Substitutions in a nanobody directed at a DUF4325 domain

The target is a DUF4325 domain-containing protein from a Chloroflexota bacterium.

Target sequence: MDIALQAEPLYKDGSRSAGAQFAARLMAYLSESPDNRVVIDFSGVRTLGTGFADEAFGRLFLRLGAATFLSQLTFSNATRTVAASIDRAITMRVDSGASPEQFNNKVDS

Starting nanobody, numbered sequentially along the chain: QVQLVQSGGGLVQAGGSLRLSCAASVRNVTLSFLGWYRQAPGKQRELVADITGAKLRVYADSGKGRFTISRDNAKNTVYLQMNRLKPEDTAVYYCHAVWSDGGEKEAWGQGTQVTVSS

All structures and binding outcomes here are computed predictions, with no measurements behind them.

Step 1. The starting design, as the current lead, receives phenylalanine in place of Gly53, a CDR2 residue that only grazes the target's Asp87. Under this variant, interaction with the target is predicted to be disfavoured. Phe53 makes a backbone hydrogen bond to Asp87 and meets the target's Thr91 and Phe103, but the pose shifts. Although the binder's Thr52 gains target Ala83, its Leu56 loses target Phe69 and Ile90, and its Arg57 loses a hydrogen bond to target Leu70. The ring probably wins its contacts by displacing the loop.

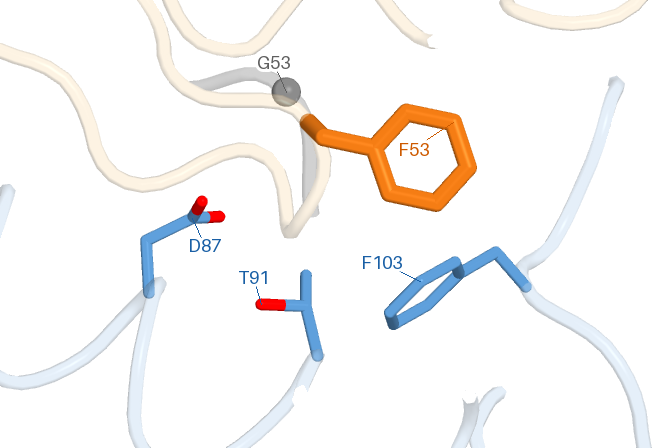
Phenylalanine in place of Gly53 near Asp87, Thr91 and Phe103, with the old residue gray, the new one orange and target residues blue. Only one of the repeated predictions is pictured each time, with dashes for its possible hydrogen bonds; some don't hold up in repeat predictions, and the text doesn't count them.

Step 2. The binder takes glutamine in place of Arg57, a CDR2 residue hydrogen-bonded to the backbones of target Leu70 and Phe75. There is reason to expect that this makes binding neither stronger nor weaker. Gln57 only brushes those residues, and the contacts do not explain why this costs so little.

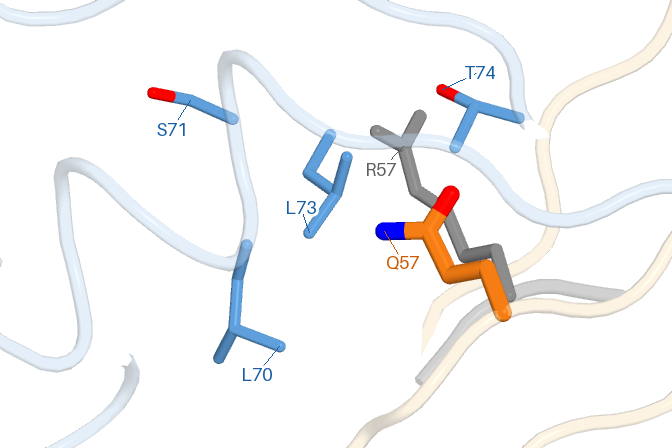
Glutamine in place of Arg57, with target Leu70, Ser71, Leu73 and Thr74.

Step 3. CDR1 receives serine in place of Asn28, which has no steady contact with the target. The variant's predicted grip neither tightens nor loosens. Ser28 just reaches the target's Ser109, apparently too peripheral a contact to matter.

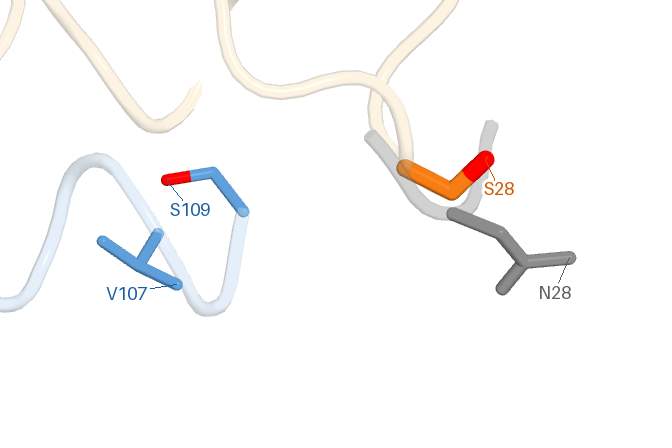
Serine in place of Asn28, with target Val107 and Ser109.

Step 4. CDR2 takes tyrosine in place of Ala54, which rests against target Asp87 and hydrogen-bonds to it through its backbone. Interaction with the target is predicted to be strongly disfavoured. No reliable pose emerges, perhaps because the ring is too large to sit so close to the target's helix.

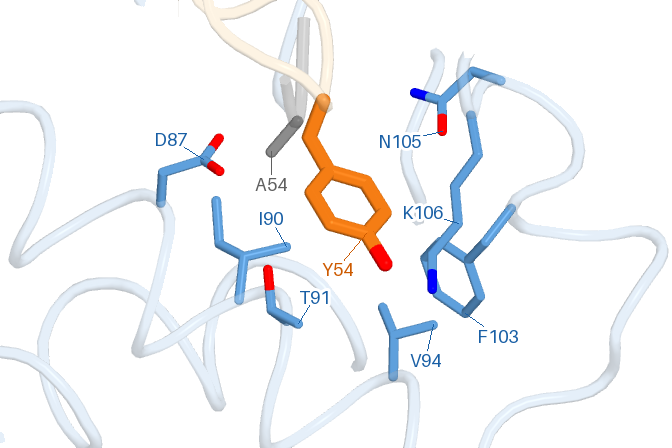
Tyrosine in place of Ala54, with target residues including Asp87, Ile90 and Thr91.

Step 5. The binder receives isoleucine in place of Leu56 and asparagine in place of Arg57. The leucine nestles among target Phe69, Phe75, Ile86 and Ile90, while the arginine bonds to the target's backbone. There is reason to expect that the pair makes binding much weaker. The complex cannot be modelled with confidence. Isoleucine branches nearer the backbone and may fit the hydrophobic patch poorly, but the two effects cannot be separated.

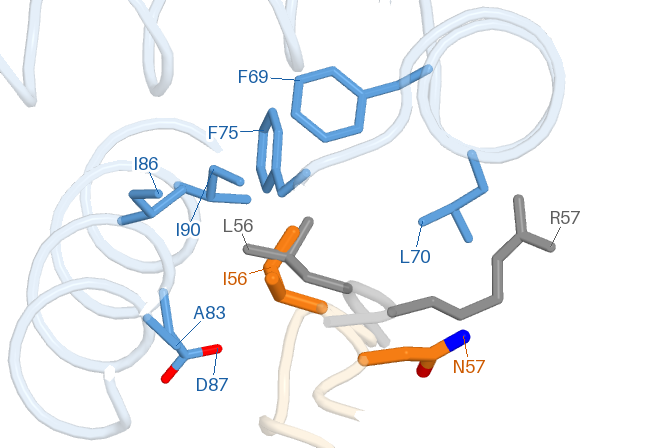
Isoleucine and asparagine in place of Leu56 and Arg57, with target residues including Phe69, Leu70, Phe75 and Ile90.

Step 6. The substitution is phenylalanine in place of Leu56, the binder's contact with that hydrophobic patch. The predicted grip on the target loosens greatly, and no dependable pose is found. Hydrophobicity alone seems insufficient, since a rigid ring may not fit where leucine does.

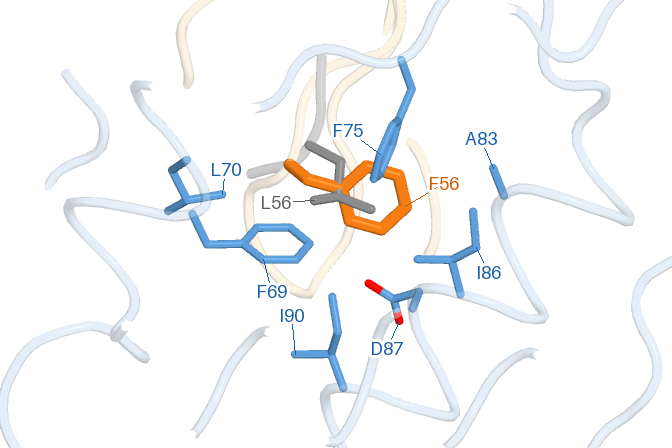
Phenylalanine in place of Leu56, with target residues including Phe69, Phe75, Ile86 and Ile90.

Step 7. The binder carries alanine in place of Leu56, facing the same patch. Interaction with the target is expected to be strongly disfavoured, again without a credible pose. A methyl group probably leaves the space unfilled, which suggests that the site selects for both size and shape.

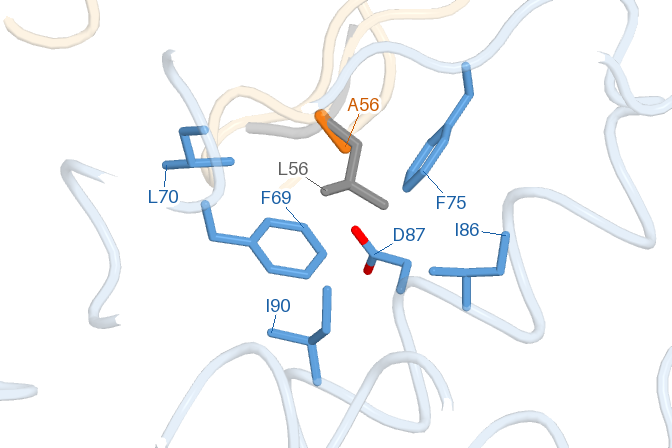
Alanine in place of Leu56, laid onto the earlier design's pose beside target residues including Phe69, Phe75, Ile86 and Ile90.

Step 8. CDR2 takes arginine in place of Lys55, which lies against target Leu70. There is reason to expect that binding becomes neither stronger nor weaker. Arg55 keeps the contact, as suits an exchange between long, positively charged side chains.

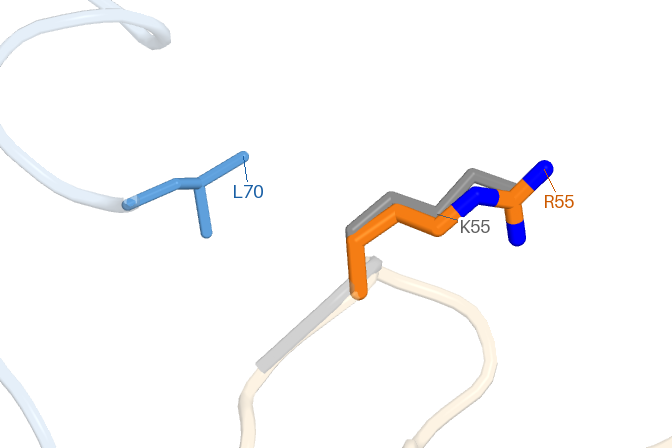
Arginine in place of Lys55, with target Leu70.

Step 9. The binder receives serine in place of Gly53, at the edge of target Asp87. Its predicted grip neither tightens nor loosens. Ser53 also only skims Asp87, and the binder's Leu56 loses target Phe69 and Ile90. Those losses alone are therefore unlikely to explain step 1, where the larger side chain also moves the pose.

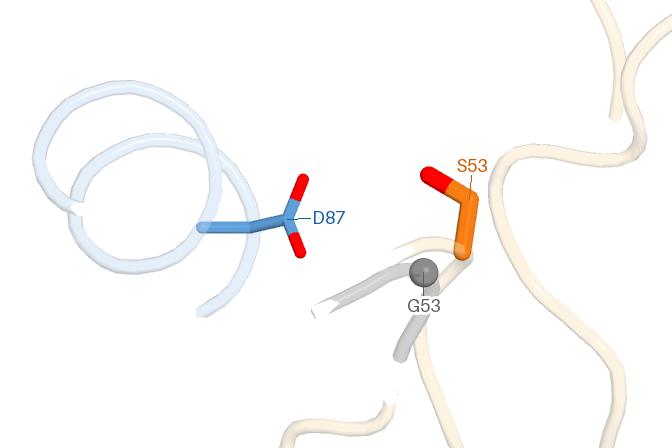
Serine in place of Gly53, with target Asp87.

Step 10. CDR2 carries lysine in place of Thr52, which touches and hydrogen-bonds to target Asp87, and leucine in place of Arg57, which bonds to the backbones of target Leu70 and Phe75. Interaction is predicted to be strongly disfavoured, and no convincing pose results. Despite its complementary charge, lysine may be too long to replace threonine's short-range bond, though the leucine could equally be responsible.

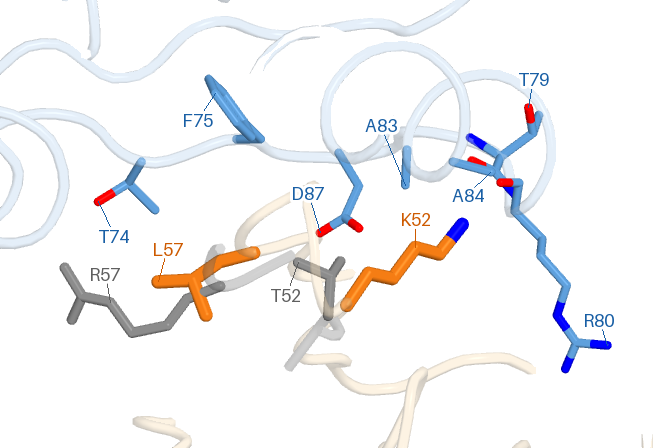
Lysine and leucine in place of Thr52 and Arg57, laid onto the earlier design's pose beside target residues including Thr74, Phe75 and Asp87.

Step 11. The binder takes glycine in place of Asn28, which has no steady target contact, and valine in place of Ala54, which rests on target Asp87. There is reason to expect that the pair makes binding stronger, and this variant becomes the current lead. Gly28 has no steady contact either, while Val54 keeps the backbone bond and packing with Asp87 and also reaches target Ile90. A compact hydrophobic group plausibly fills space that tyrosine would overfill, but neither substitution is tested alone.

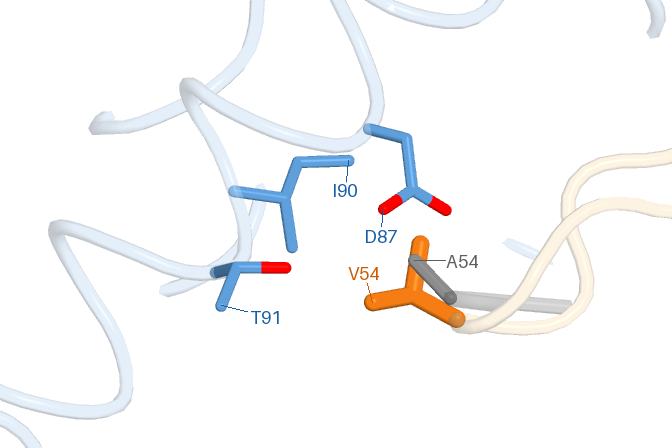
Valine in place of Ala54, with target Asp87, Ile90 and Thr91.

Step 12. The current lead receives glycine in place of Lys55, which now only grazes target Leu70. The predicted grip tightens, and the substitution is carried forward. Gly55 makes similarly faint contact, so the contacts offer no explanation. Glycine's backbone freedom may help CDR2 turn beside Leu56.

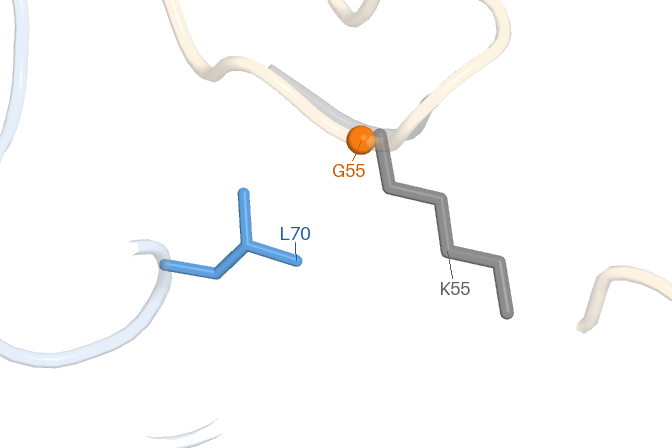
Glycine in place of Lys55, with target Leu70.

Step 13. CDR2 takes phenylalanine in place of Leu56, which now touches target Asp87 as well as the hydrophobic patch, and aspartate in place of Tyr59, whose backbone bonds to target Phe75 and Asn77. Interaction is predicted to be strongly disfavoured. Asp59 keeps those bonds, but the pose shifts and Phe56 trades target Phe69 for Ala83. The binder also loses the Arg57 backbone bond and Val58 packing with target Phe75, and the Asp61 bond to target Asn77. Either substitution could be unsettling the pairing with the target's strand.

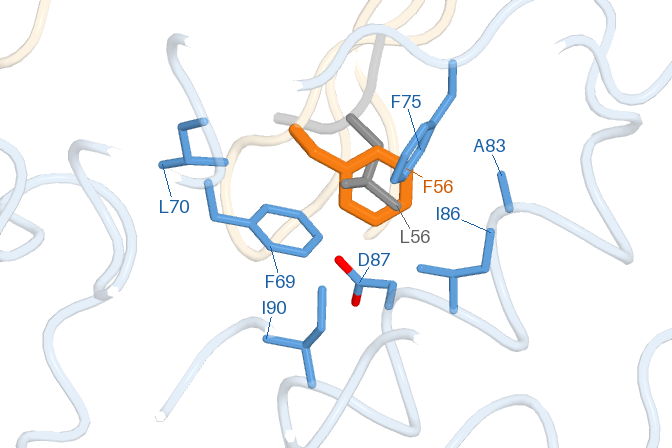
Phenylalanine in place of Leu56, with target residues including Phe69, Phe75, Ala83 and Ile90.

Step 14. The only substitution is aspartate in place of Tyr59, the binder's backbone partner for target Phe75 and Asn77. There is reason to expect that this makes binding much weaker. The bonds persist, yet the pose shifts and the binder's Val58 loses Phe75. The side chain thus appears to matter, perhaps because tyrosine supports an extended strand better than a short, charged aspartate does.

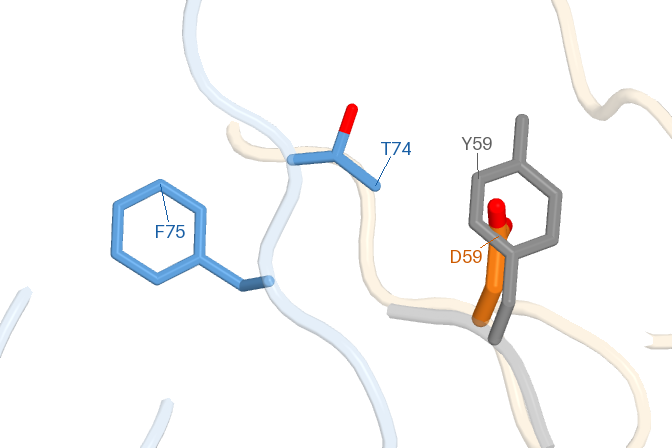
Aspartate in place of Tyr59, with target Thr74 and Phe75.

Step 15. CDR3 receives glutamate in place of Ser100, which has no steady target contact. The predicted grip tightens, and this variant becomes the current lead. Glu100 makes no steady contact either, although the binder's Tyr59 now leans on target Thr74. Any effect is presumably indirect.

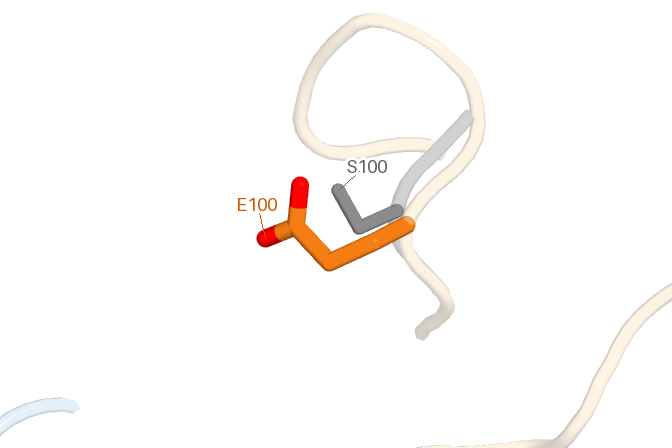
Glutamate in place of Ser100, with no target residue close enough to be drawn.

Step 16. CDR1 takes tryptophan in place of Phe33, which lies against target Arg80, Ala83 and Ala84. Interaction is predicted to be strongly disfavoured. Trp33 touches the same residues, but Arg80 changes binder partners. It gains a salt bridge with Asp50 and a hydrogen bond with His96, while losing Val98 packing and a salt bridge with Glu104. The larger ring may crowd this helix face.

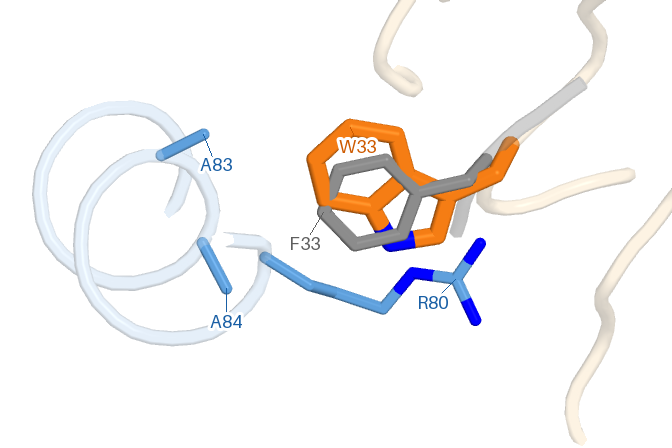
Tryptophan in place of Phe33, with target Arg80, Ala83 and Ala84.

Step 17. The binder carries tryptophan in place of Phe33, on that same helix face, and lysine in place of Gly55, which grazes target Leu70. There is reason to expect that the pair makes binding much weaker. Both positions keep their contacts, but the backbone bonds from the binder's Gly53 and Val54 to target Asp87 disappear, as does Val54's packing there. Each substitution is the less favoured choice when compared singly, so both may contribute.

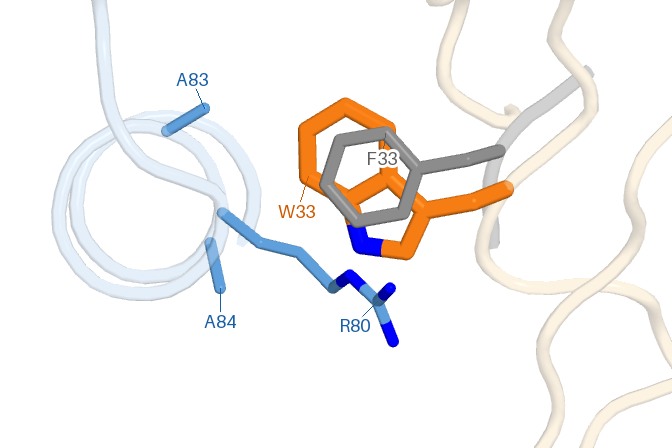
Tryptophan in place of Phe33, with target Arg80, Ala83 and Ala84.

The best design is that of step 15, carrying Gly28, Val54, Gly55 and Glu100. Its interface is modelled with confidence, and its predicted binding is far stronger than that of the starting design.

Final sequence: QVQLVQSGGGLVQAGGSLRLSCAASVRGVTLSFLGWYRQAPGKQRELVADITGVGLRVYADSGKGRFTISRDNAKNTVYLQMNRLKPEDTAVYYCHAVWEDGGEKEAWGQGTQVTVSS

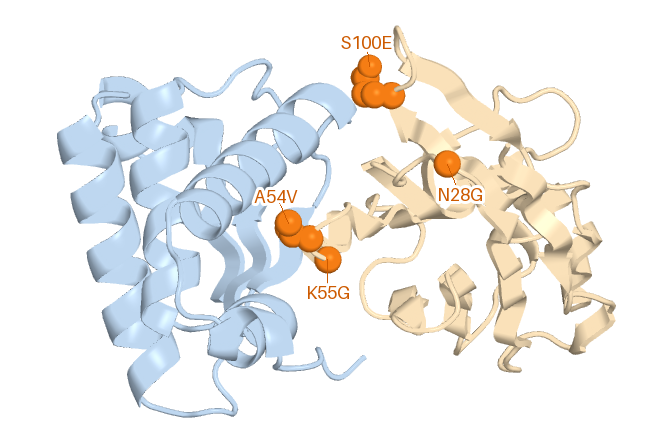
The whole final complex, with the target pale blue, the binder pale orange and side chains that differ from the start as orange spheres.

The predictions favour a binder centred on CDR2, with leucine at position 56 filling the patch formed by target Phe69, Phe75, Ile86 and Ile90. Binder residues 57 to 59 run along the target's strand, pairing backbone to backbone with Phe75 and Asn77, and framework Asp61 adds a bond to Asn77. Position 57 tolerates glutamine, while position 59 prefers tyrosine to aspartate.

Around target Asp87, the favoured binder residues are compact: a hydrogen-bonding threonine at 52, glycine or serine at 53, valine at 54 and glycine at 55. The binder's Phe33 covers target Arg80, Ala83 and Ala84, while its Val98 and Glu104 give Arg80 packing and a countercharge. Glutamate is preferred at binder position 100 for reasons that remain unclear. The predictions argue against aromatic rings at 53 and 54, alanine or phenylalanine at 56, aspartate at 59 and tryptophan at 33.